User: How does a nanobody grip a surface where greasy side chains lie among charged ones, so that covering the former means accommodating the latter? My target is a MoaD/ThiS family protein from Eubacteriales.

Target: MALIRFLAPFNKITKVDSLQLDVKSIREMAGELVNIFGKEMDVILNKEGELSPGIVILVNRRNAHTLKGADTVLQEDSEVIIVPYIYGG

Starting nanobody: QVQLVESGGGLVQSGDSLRLSCTASGRTRNLLIMGWYRQAPGKRRELVADIIGEDDTFYADSVKGRFTISRDNTKDTVYLQMNSLKPEDTAVYYCNAFSLKLQADYWGKGTQVTVSS

Advisor: Every structure and outcome here is computed, and none comes from a binding measurement. Numbering is sequential along each chain, without an antibody scheme.

The target presents Leu3, Leu7, Leu58 and Ile81 alongside Arg5 and Arg61. From the binder's CDR2, Asp50 forms a salt bridge with Arg5, while Ile52, Asp56 and Phe58 pack nearby. Ile33 in CDR1 and Asn96, Phe98 and Asp105 in CDR3 meet Arg61. This is the initial working design, and all swaps are in the binder.

User: Would ordering Phe58→Asn give me a better binder?

Advisor: No, the prediction is a worse one. Phe58 lies against the target's Leu3 and Arg5, whereas Asn only grazes target Arg61 in a different binding pose. A small amide probably cannot replace the ring's nonpolar surface.

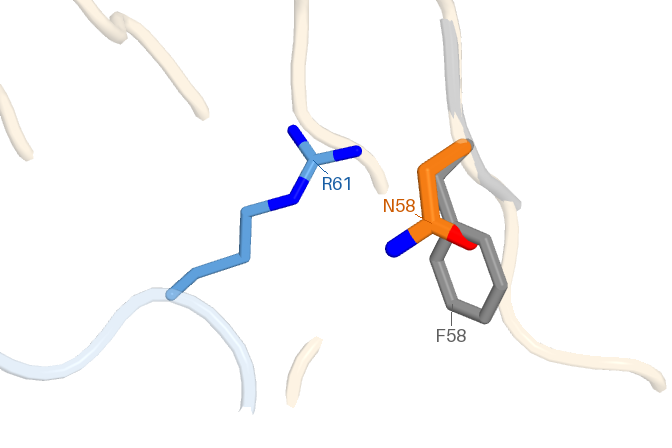
Phe58→Asn near target Arg61, with the old binder overlaid on the new pose, the old side chain gray, the new one orange and target residues blue. Only one of the repeated predictions is pictured each time, with dashes for its possible hydrogen bonds; the description keeps to bonds found in a majority of the models.

User: Does Asp50→Ala make it stick better?

Advisor: No, predicted binding is far worse. Asp50 pairs with target Arg5, despite lying near the like-charged target Glu79. With Ala, no reliable binding arrangement emerges, suggesting that the salt bridge outweighs any repulsion.

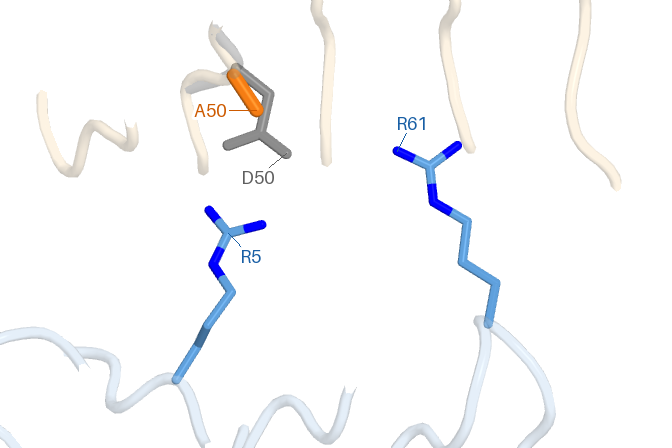
Asp50→Ala overlaid on the earlier pose, with target Arg5 and Arg61.

User: Does Ile33→Leu + Phe58→Glu + Phe98→Tyr gain or lose affinity?

Advisor: It loses predicted affinity. Leu33 still meets target Arg61, and Tyr98 hydrogen-bonds to that residue's backbone but leaves target Leu58. Glu58 keeps contact with target Arg5 and loses Leu3. The pose shifts, and binder Asp56 trades target Leu7 for a salt bridge to Arg5. Lost hydrophobic contact may outweigh the polar gains, though no single swap can be blamed.

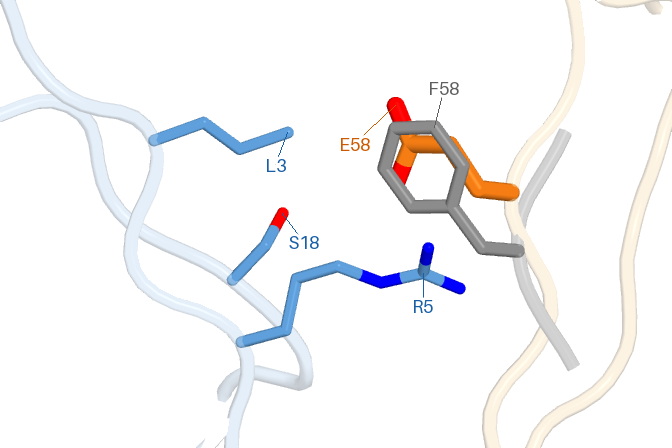
Phe58→Glu with target Leu3, Arg5 and Ser18.

User: What does Asn30→Ser + Phe58→Gly do to the strength of the complex?

Advisor: It greatly weakens the modelled complex, leaving no dependable pose. Asn30 in CDR1 has no steady contact to lose, while Gly58 removes the ring covering target Leu3 and Arg5. That makes Gly the likelier cause, although it is not isolated.

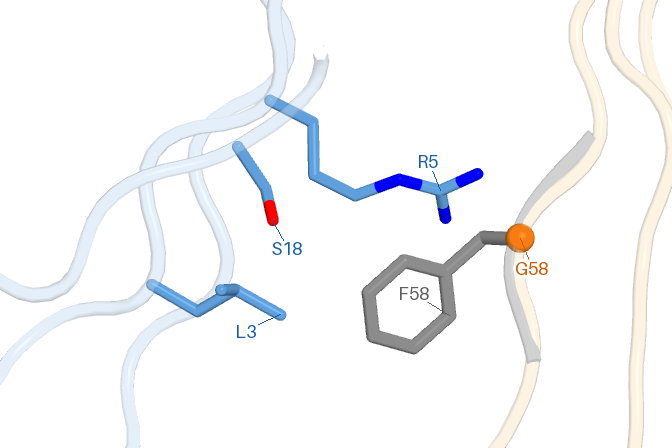
Phe58→Gly overlaid on the earlier pose, with target Leu3, Arg5 and Ser18.

User: Does Phe58→Tyr retain less affinity than the working design?

Advisor: No, it is predicted to retain about the same. Tyr covers target Leu3 and Arg5 as Phe does, so the hydroxyl seems tolerated. Binder Asp56 gains a salt bridge to Arg5 and binder Leu100 reaches target Gly88, without a net benefit. Phe stays.

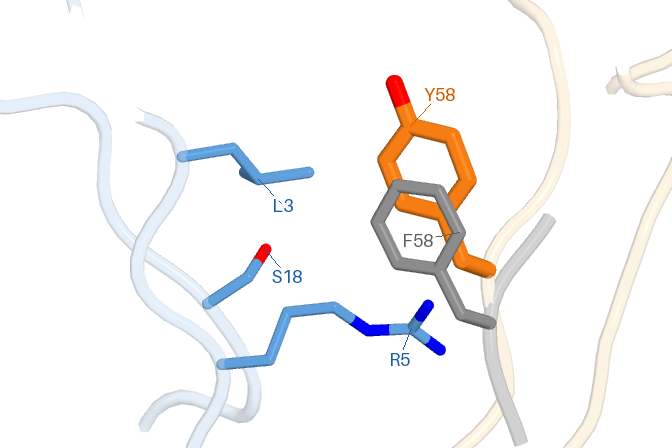
Phe58→Tyr with target Leu3, Arg5 and Ser18.

User: Would Leu32→Val + Phe58→Ile + Phe98→Val be a better binder to order?

Advisor: No, it is expected to be far worse, with no trustworthy pose. In the working design, Leu32 brushes target Leu58, Phe58 covers target Leu3 and Arg5, and Phe98 meets target Leu58 and Arg61. The replacements are hydrophobic but smaller and branched near the backbone, so together they may lack the necessary reach.

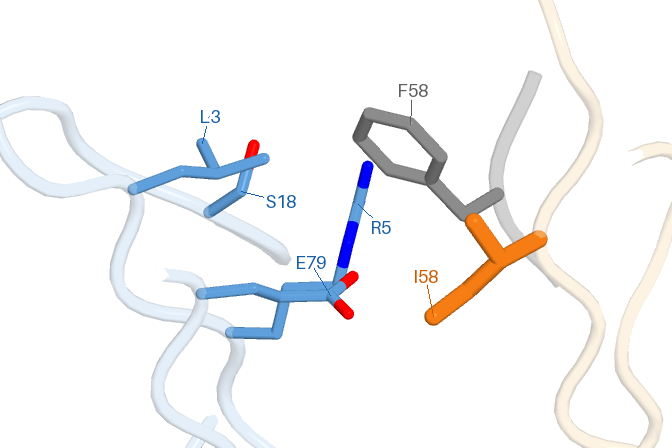
Phe58→Ile with target Leu3, Arg5, Ser18 and Glu79.

User: Does Ile33→Leu alone improve binding?

Advisor: No, it worsens predicted binding. Both side chains rest against target Arg61, and binder Leu100 even adds contact with target Val56. The contacts do not explain the loss; Ile's shape may simply fit better.

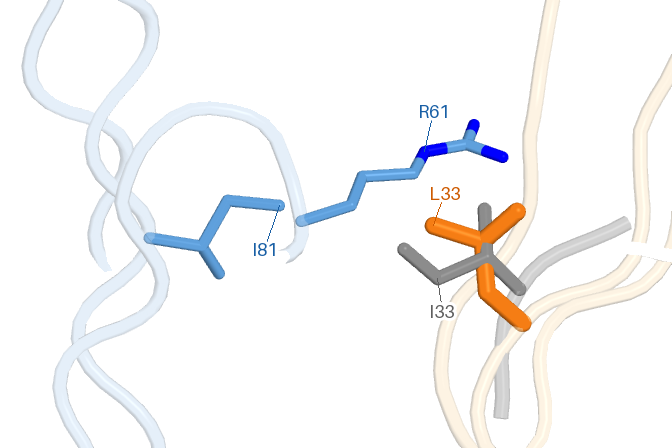
Ile33→Leu with target Arg61 and Ile81.

User: Tell me whether Asp50→Glu + Asp105→Val gains or loses affinity.

Advisor: It loses a great deal in the prediction, and no convincing pose remains. Asp50 and Asp105 form salt bridges with target Arg5 and Arg61, respectively. Glu keeps the charge but may overshoot or crowd target Glu79, while Val offers Arg61 no polar partner. Either swap could be responsible.

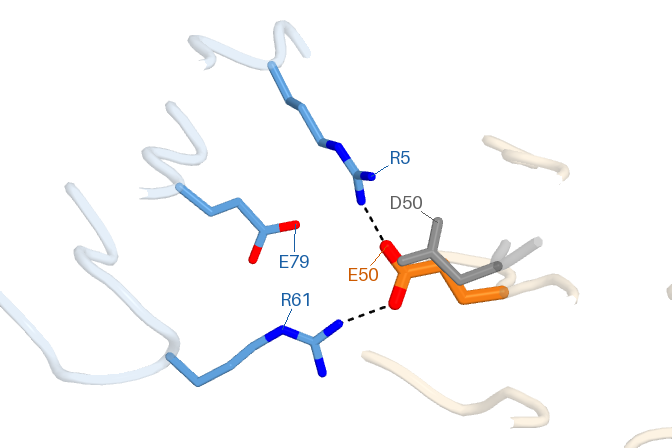
Asp50→Glu with target Arg5, Arg61 and Glu79.

User: How does Ile52→Val + Phe58→Met affect the complex?

Advisor: It strengthens the modelled complex, and this candidate becomes the working design. Val52 keeps Ile's contacts with target Leu7 and Ile81 and adds Arg5. Met58 still covers target Leu3 and Arg5. Binder Asp56 leaves Leu7 and engages Arg5 through a salt bridge and a backbone hydrogen bond. The slimmer pair may let CDR2 settle around that arginine, but the credit is shared.

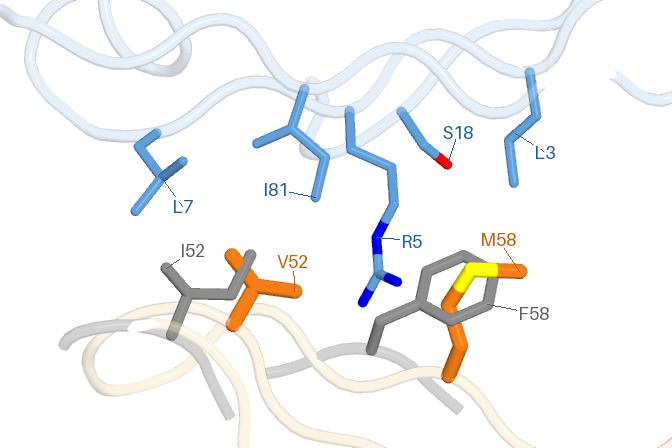
Ile52→Val + Phe58→Met with target Leu3, Arg5, Leu7, Ser18 and Ile81.

User: Does Asn30→Gly + Ile33→Met + Phe98→Leu hold less affinity than that design?

Advisor: Yes, far less is predicted, and the pose becomes uncertain. Asn30 only skims target Tyr87 and Gly88, but Ile33 meets target Arg61 and Ile81, and Phe98 also lies against Arg61. Reshaping both neighbours of this arginine plausibly spoils the fit, though Gly could also loosen CDR1.

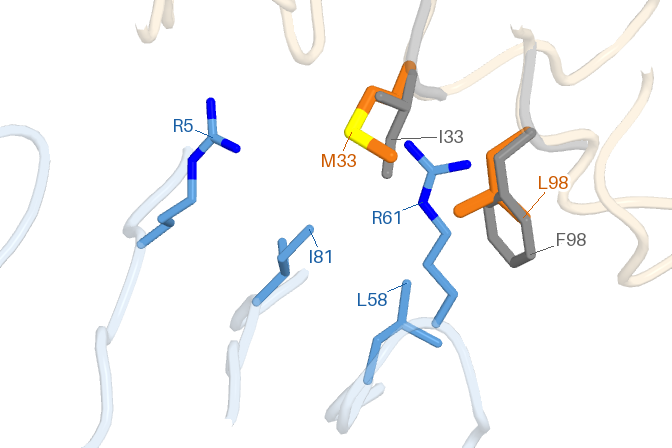
Ile33→Met + Phe98→Leu overlaid on the earlier pose, with target Arg5, Leu58, Arg61 and Ile81.

User: Would ordering Thr57→Ile get me a better binder?

Advisor: No, an equivalent one is predicted. Either side chain at this CDR2 position makes only glancing contact with target Arg5, so added hydrophobicity probably has little to act on. Binder Asp56 gains some packing against Arg5, but Thr stays.

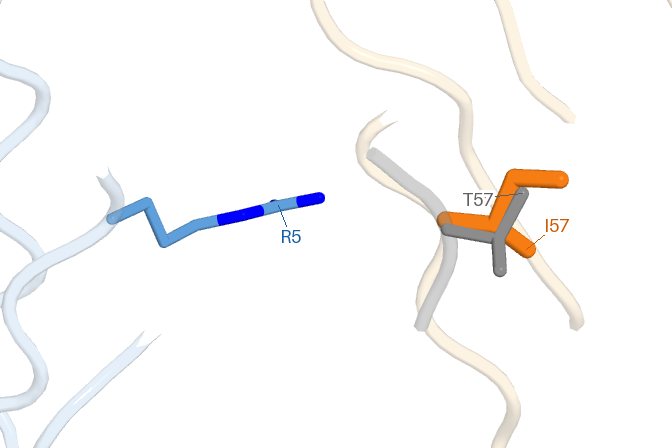
Thr57→Ile with target Arg5.

User: Does Asp105→Asn make the nanobody stick better?

Advisor: No, predicted binding stays roughly where it is. The salt bridge to target Arg61 becomes a hydrogen bond, suggesting that a neutral polar partner is enough here. The working design is unchanged.

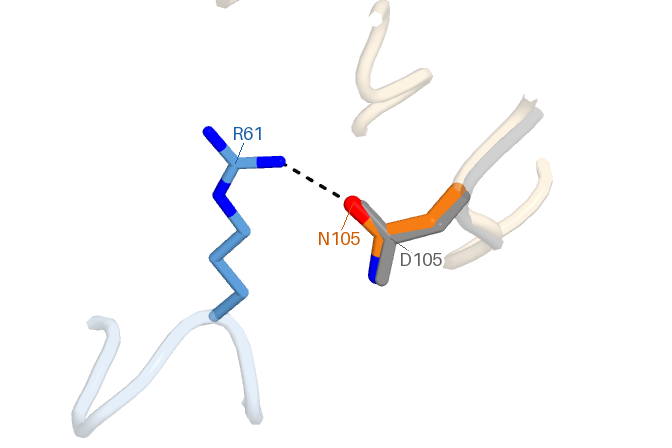
Asp105→Asn with target Arg61.

User: Is affinity gained or lost with Leu100→Asn?

Advisor: Predicted affinity falls sharply. Leu100 in CDR3 sits against target Leu58, and with Asn no credible pose is found. An amide is similar in size, but burying it against a leucine probably costs hydrogen bonds to water with nothing in return.

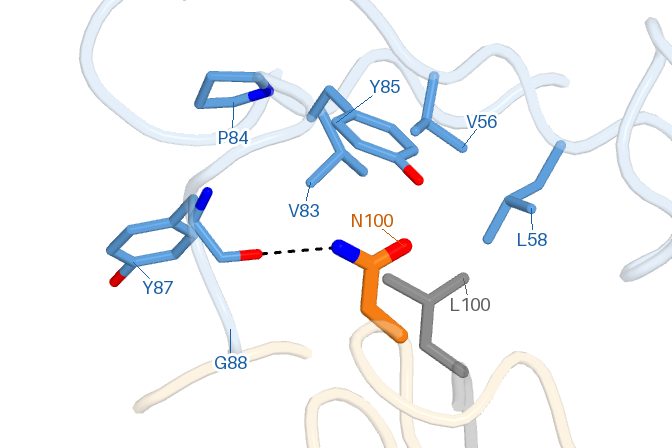
Leu100→Asn with target Val56, Leu58, Val83, Pro84, Tyr85, Tyr87 and Gly88.

User: What does Asp56→Asn + Asn96→Thr + Asp105→Ser do to the complex?

Advisor: It strengthens it in the prediction, making this the working design. Asn56 gives up the salt bridge to target Arg5 but keeps the backbone hydrogen bond, adds side-chain bonding and packing there, and hydrogen-bonds to the backbones of target Phe6 and Asp17. Thr96 and Ser105 lose their predecessors' bonds to target Arg61, which now pairs with binder Asp50.

Asn56 is the plausible source of the gain, since an amide can both donate and accept hydrogen bonds and brings no negative charge near Asp17. It is not tried alone, however.

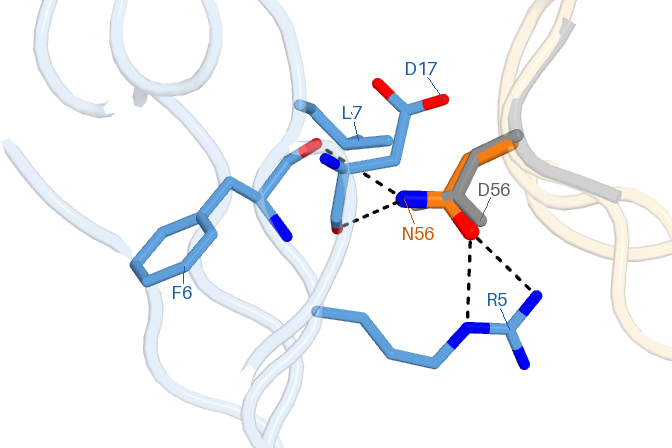
Asp56→Asn with target Arg5, Phe6, Leu7 and Asp17.

User: Does Arg29→Thr + Met58→Phe retain less affinity?

Advisor: Yes, less is predicted. Neither residue at CDR1 position 29 makes steady target contact. Phe58 keeps target Leu3 but loses Met's contact with Arg5, and binder Asn56 stops packing against Arg5 too. Flexible Met may suit this version of CDR2 better, though an indirect effect of Thr29 remains possible.

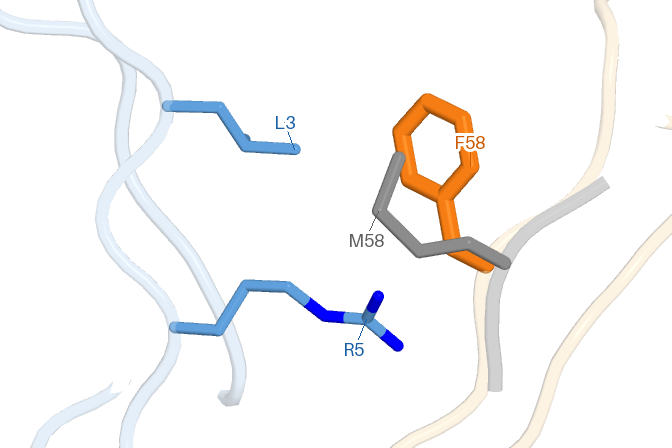
Met58→Phe with target Leu3 and Arg5.

User: Would Thr96→Asn be a better binder to order?

Advisor: Yes, it is predicted to be far better, and it becomes the working design. Thr96 has no steady partner, whereas the restored Asn hydrogen-bonds to target Arg61. Binder Ser105 now bonds to Arg61 too, and Asp50 releases it. Asn's longer reach appears to hold the arginine against CDR3, so the previous gain probably comes despite Thr96.

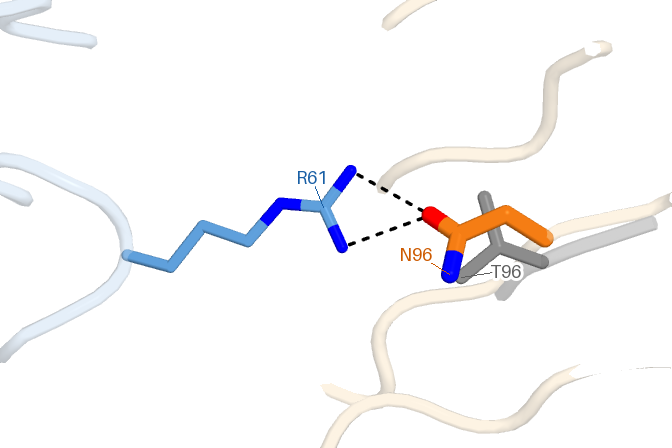
Thr96→Asn with target Arg61.

User: Does Gly53→Phe improve binding?

Advisor: No, it worsens computed binding. Gly53 in CDR2 scarcely reaches target Leu7 and Tyr87, and Phe packs against both. However, binder Leu32 and Leu100 lose Tyr87, and binder Val52 loses target Arg5. The ring seems to gain its contacts by displacing more useful ones.

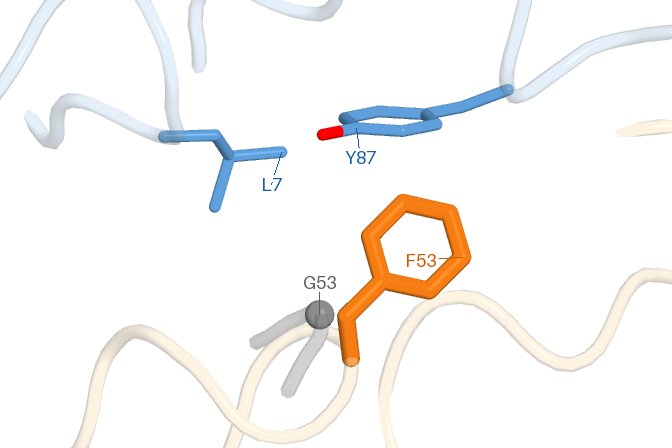
Gly53→Phe with target Leu7 and Tyr87.

User: Does Leu32→Met gain or lose affinity?

Advisor: It loses heavily in the prediction. Leu32 rests against target Tyr87, and Met keeps that contact while adding target Val83. These contacts do not account for the drop, although Met's flexibility might support CDR1 less well.

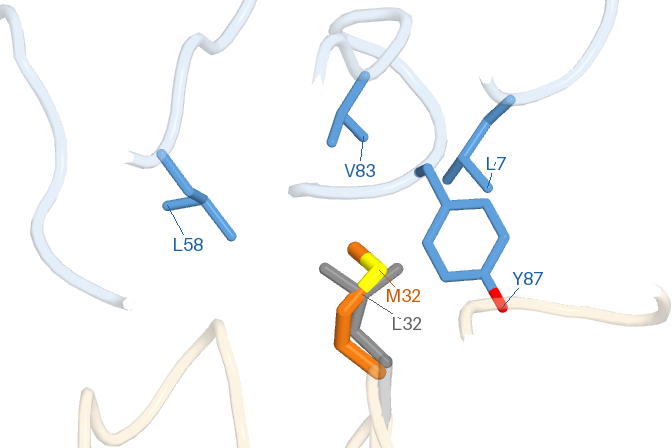
Leu32→Met with target Leu7, Leu58, Val83 and Tyr87.

User: What does Gly53→Tyr + Asn56→Tyr + Leu100→Phe do to the strength of the complex?

Advisor: It weakens the modelled complex severely, leaving no reliable pose. Tyr53 adds bulk near target Leu7 and Tyr87, Tyr56 removes the amide that bonds to target Arg5, Phe6 and Asp17, and Phe100 enlarges a residue already against target Leu58, Tyr87 and Gly88. Crowding and lost hydrogen bonds are plausible causes, but their shares cannot be separated.

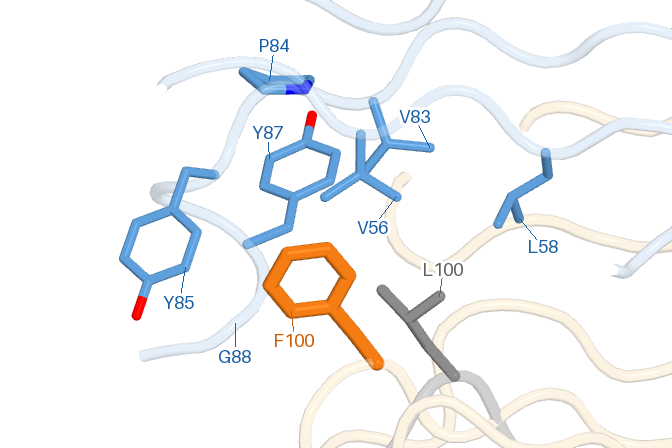
Leu100→Phe with target Val56, Leu58, Val83, Pro84, Tyr85, Tyr87 and Gly88.

User: Which design comes out best, and what does this target want?

Advisor: The best carries Ile52→Val + Asp56→Asn + Phe58→Met + Asp105→Ser, with the original Asn96 restored. It is predicted to bind far better than the start, with a confidently modelled interface.

Final nanobody: QVQLVESGGGLVQSGDSLRLSCTASGRTRNLLIMGWYRQAPGKRRELVADIVGEDNTMYADSVKGRFTISRDNTKDTVYLQMNSLKPEDTAVYYCNAFSLKLQASYWGKGTQVTVSS

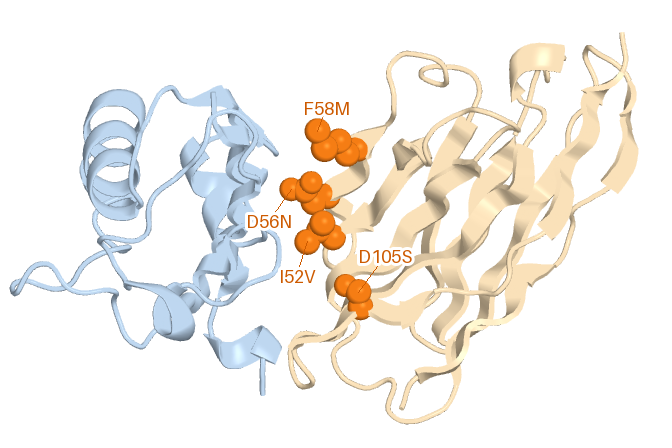
The final complex, with the target pale blue, the binder pale orange and side chains that differ from the start as orange spheres.

The predictions favor surrounding each of the target's two arginines with both polar partners and nonpolar packing. For target Arg5, that means binder Asp50 for the salt bridge, Asn56 for hydrogen bonds extending to the nearby target backbone, and compact Val52 paired with Met58, which also cover target Leu3, Leu7 and Ile81. For target Arg61, it means binder Ile33 and Phe98 for packing, Asn96 for a hydrogen bond, and a polar residue at 105 that need not be charged. Binder Leu100 covers target Leu58 and joins Leu32 against target Tyr87.

They disfavor removing the binder's Asp50 carboxylate, putting Asn at 58 or 100, shortening Asn96 to Thr, and placing a ring at Gly53. Even the mild-looking Ile33→Leu and Leu32→Met cost predicted affinity, so an extra contact alone is a poor reason to accept a swap.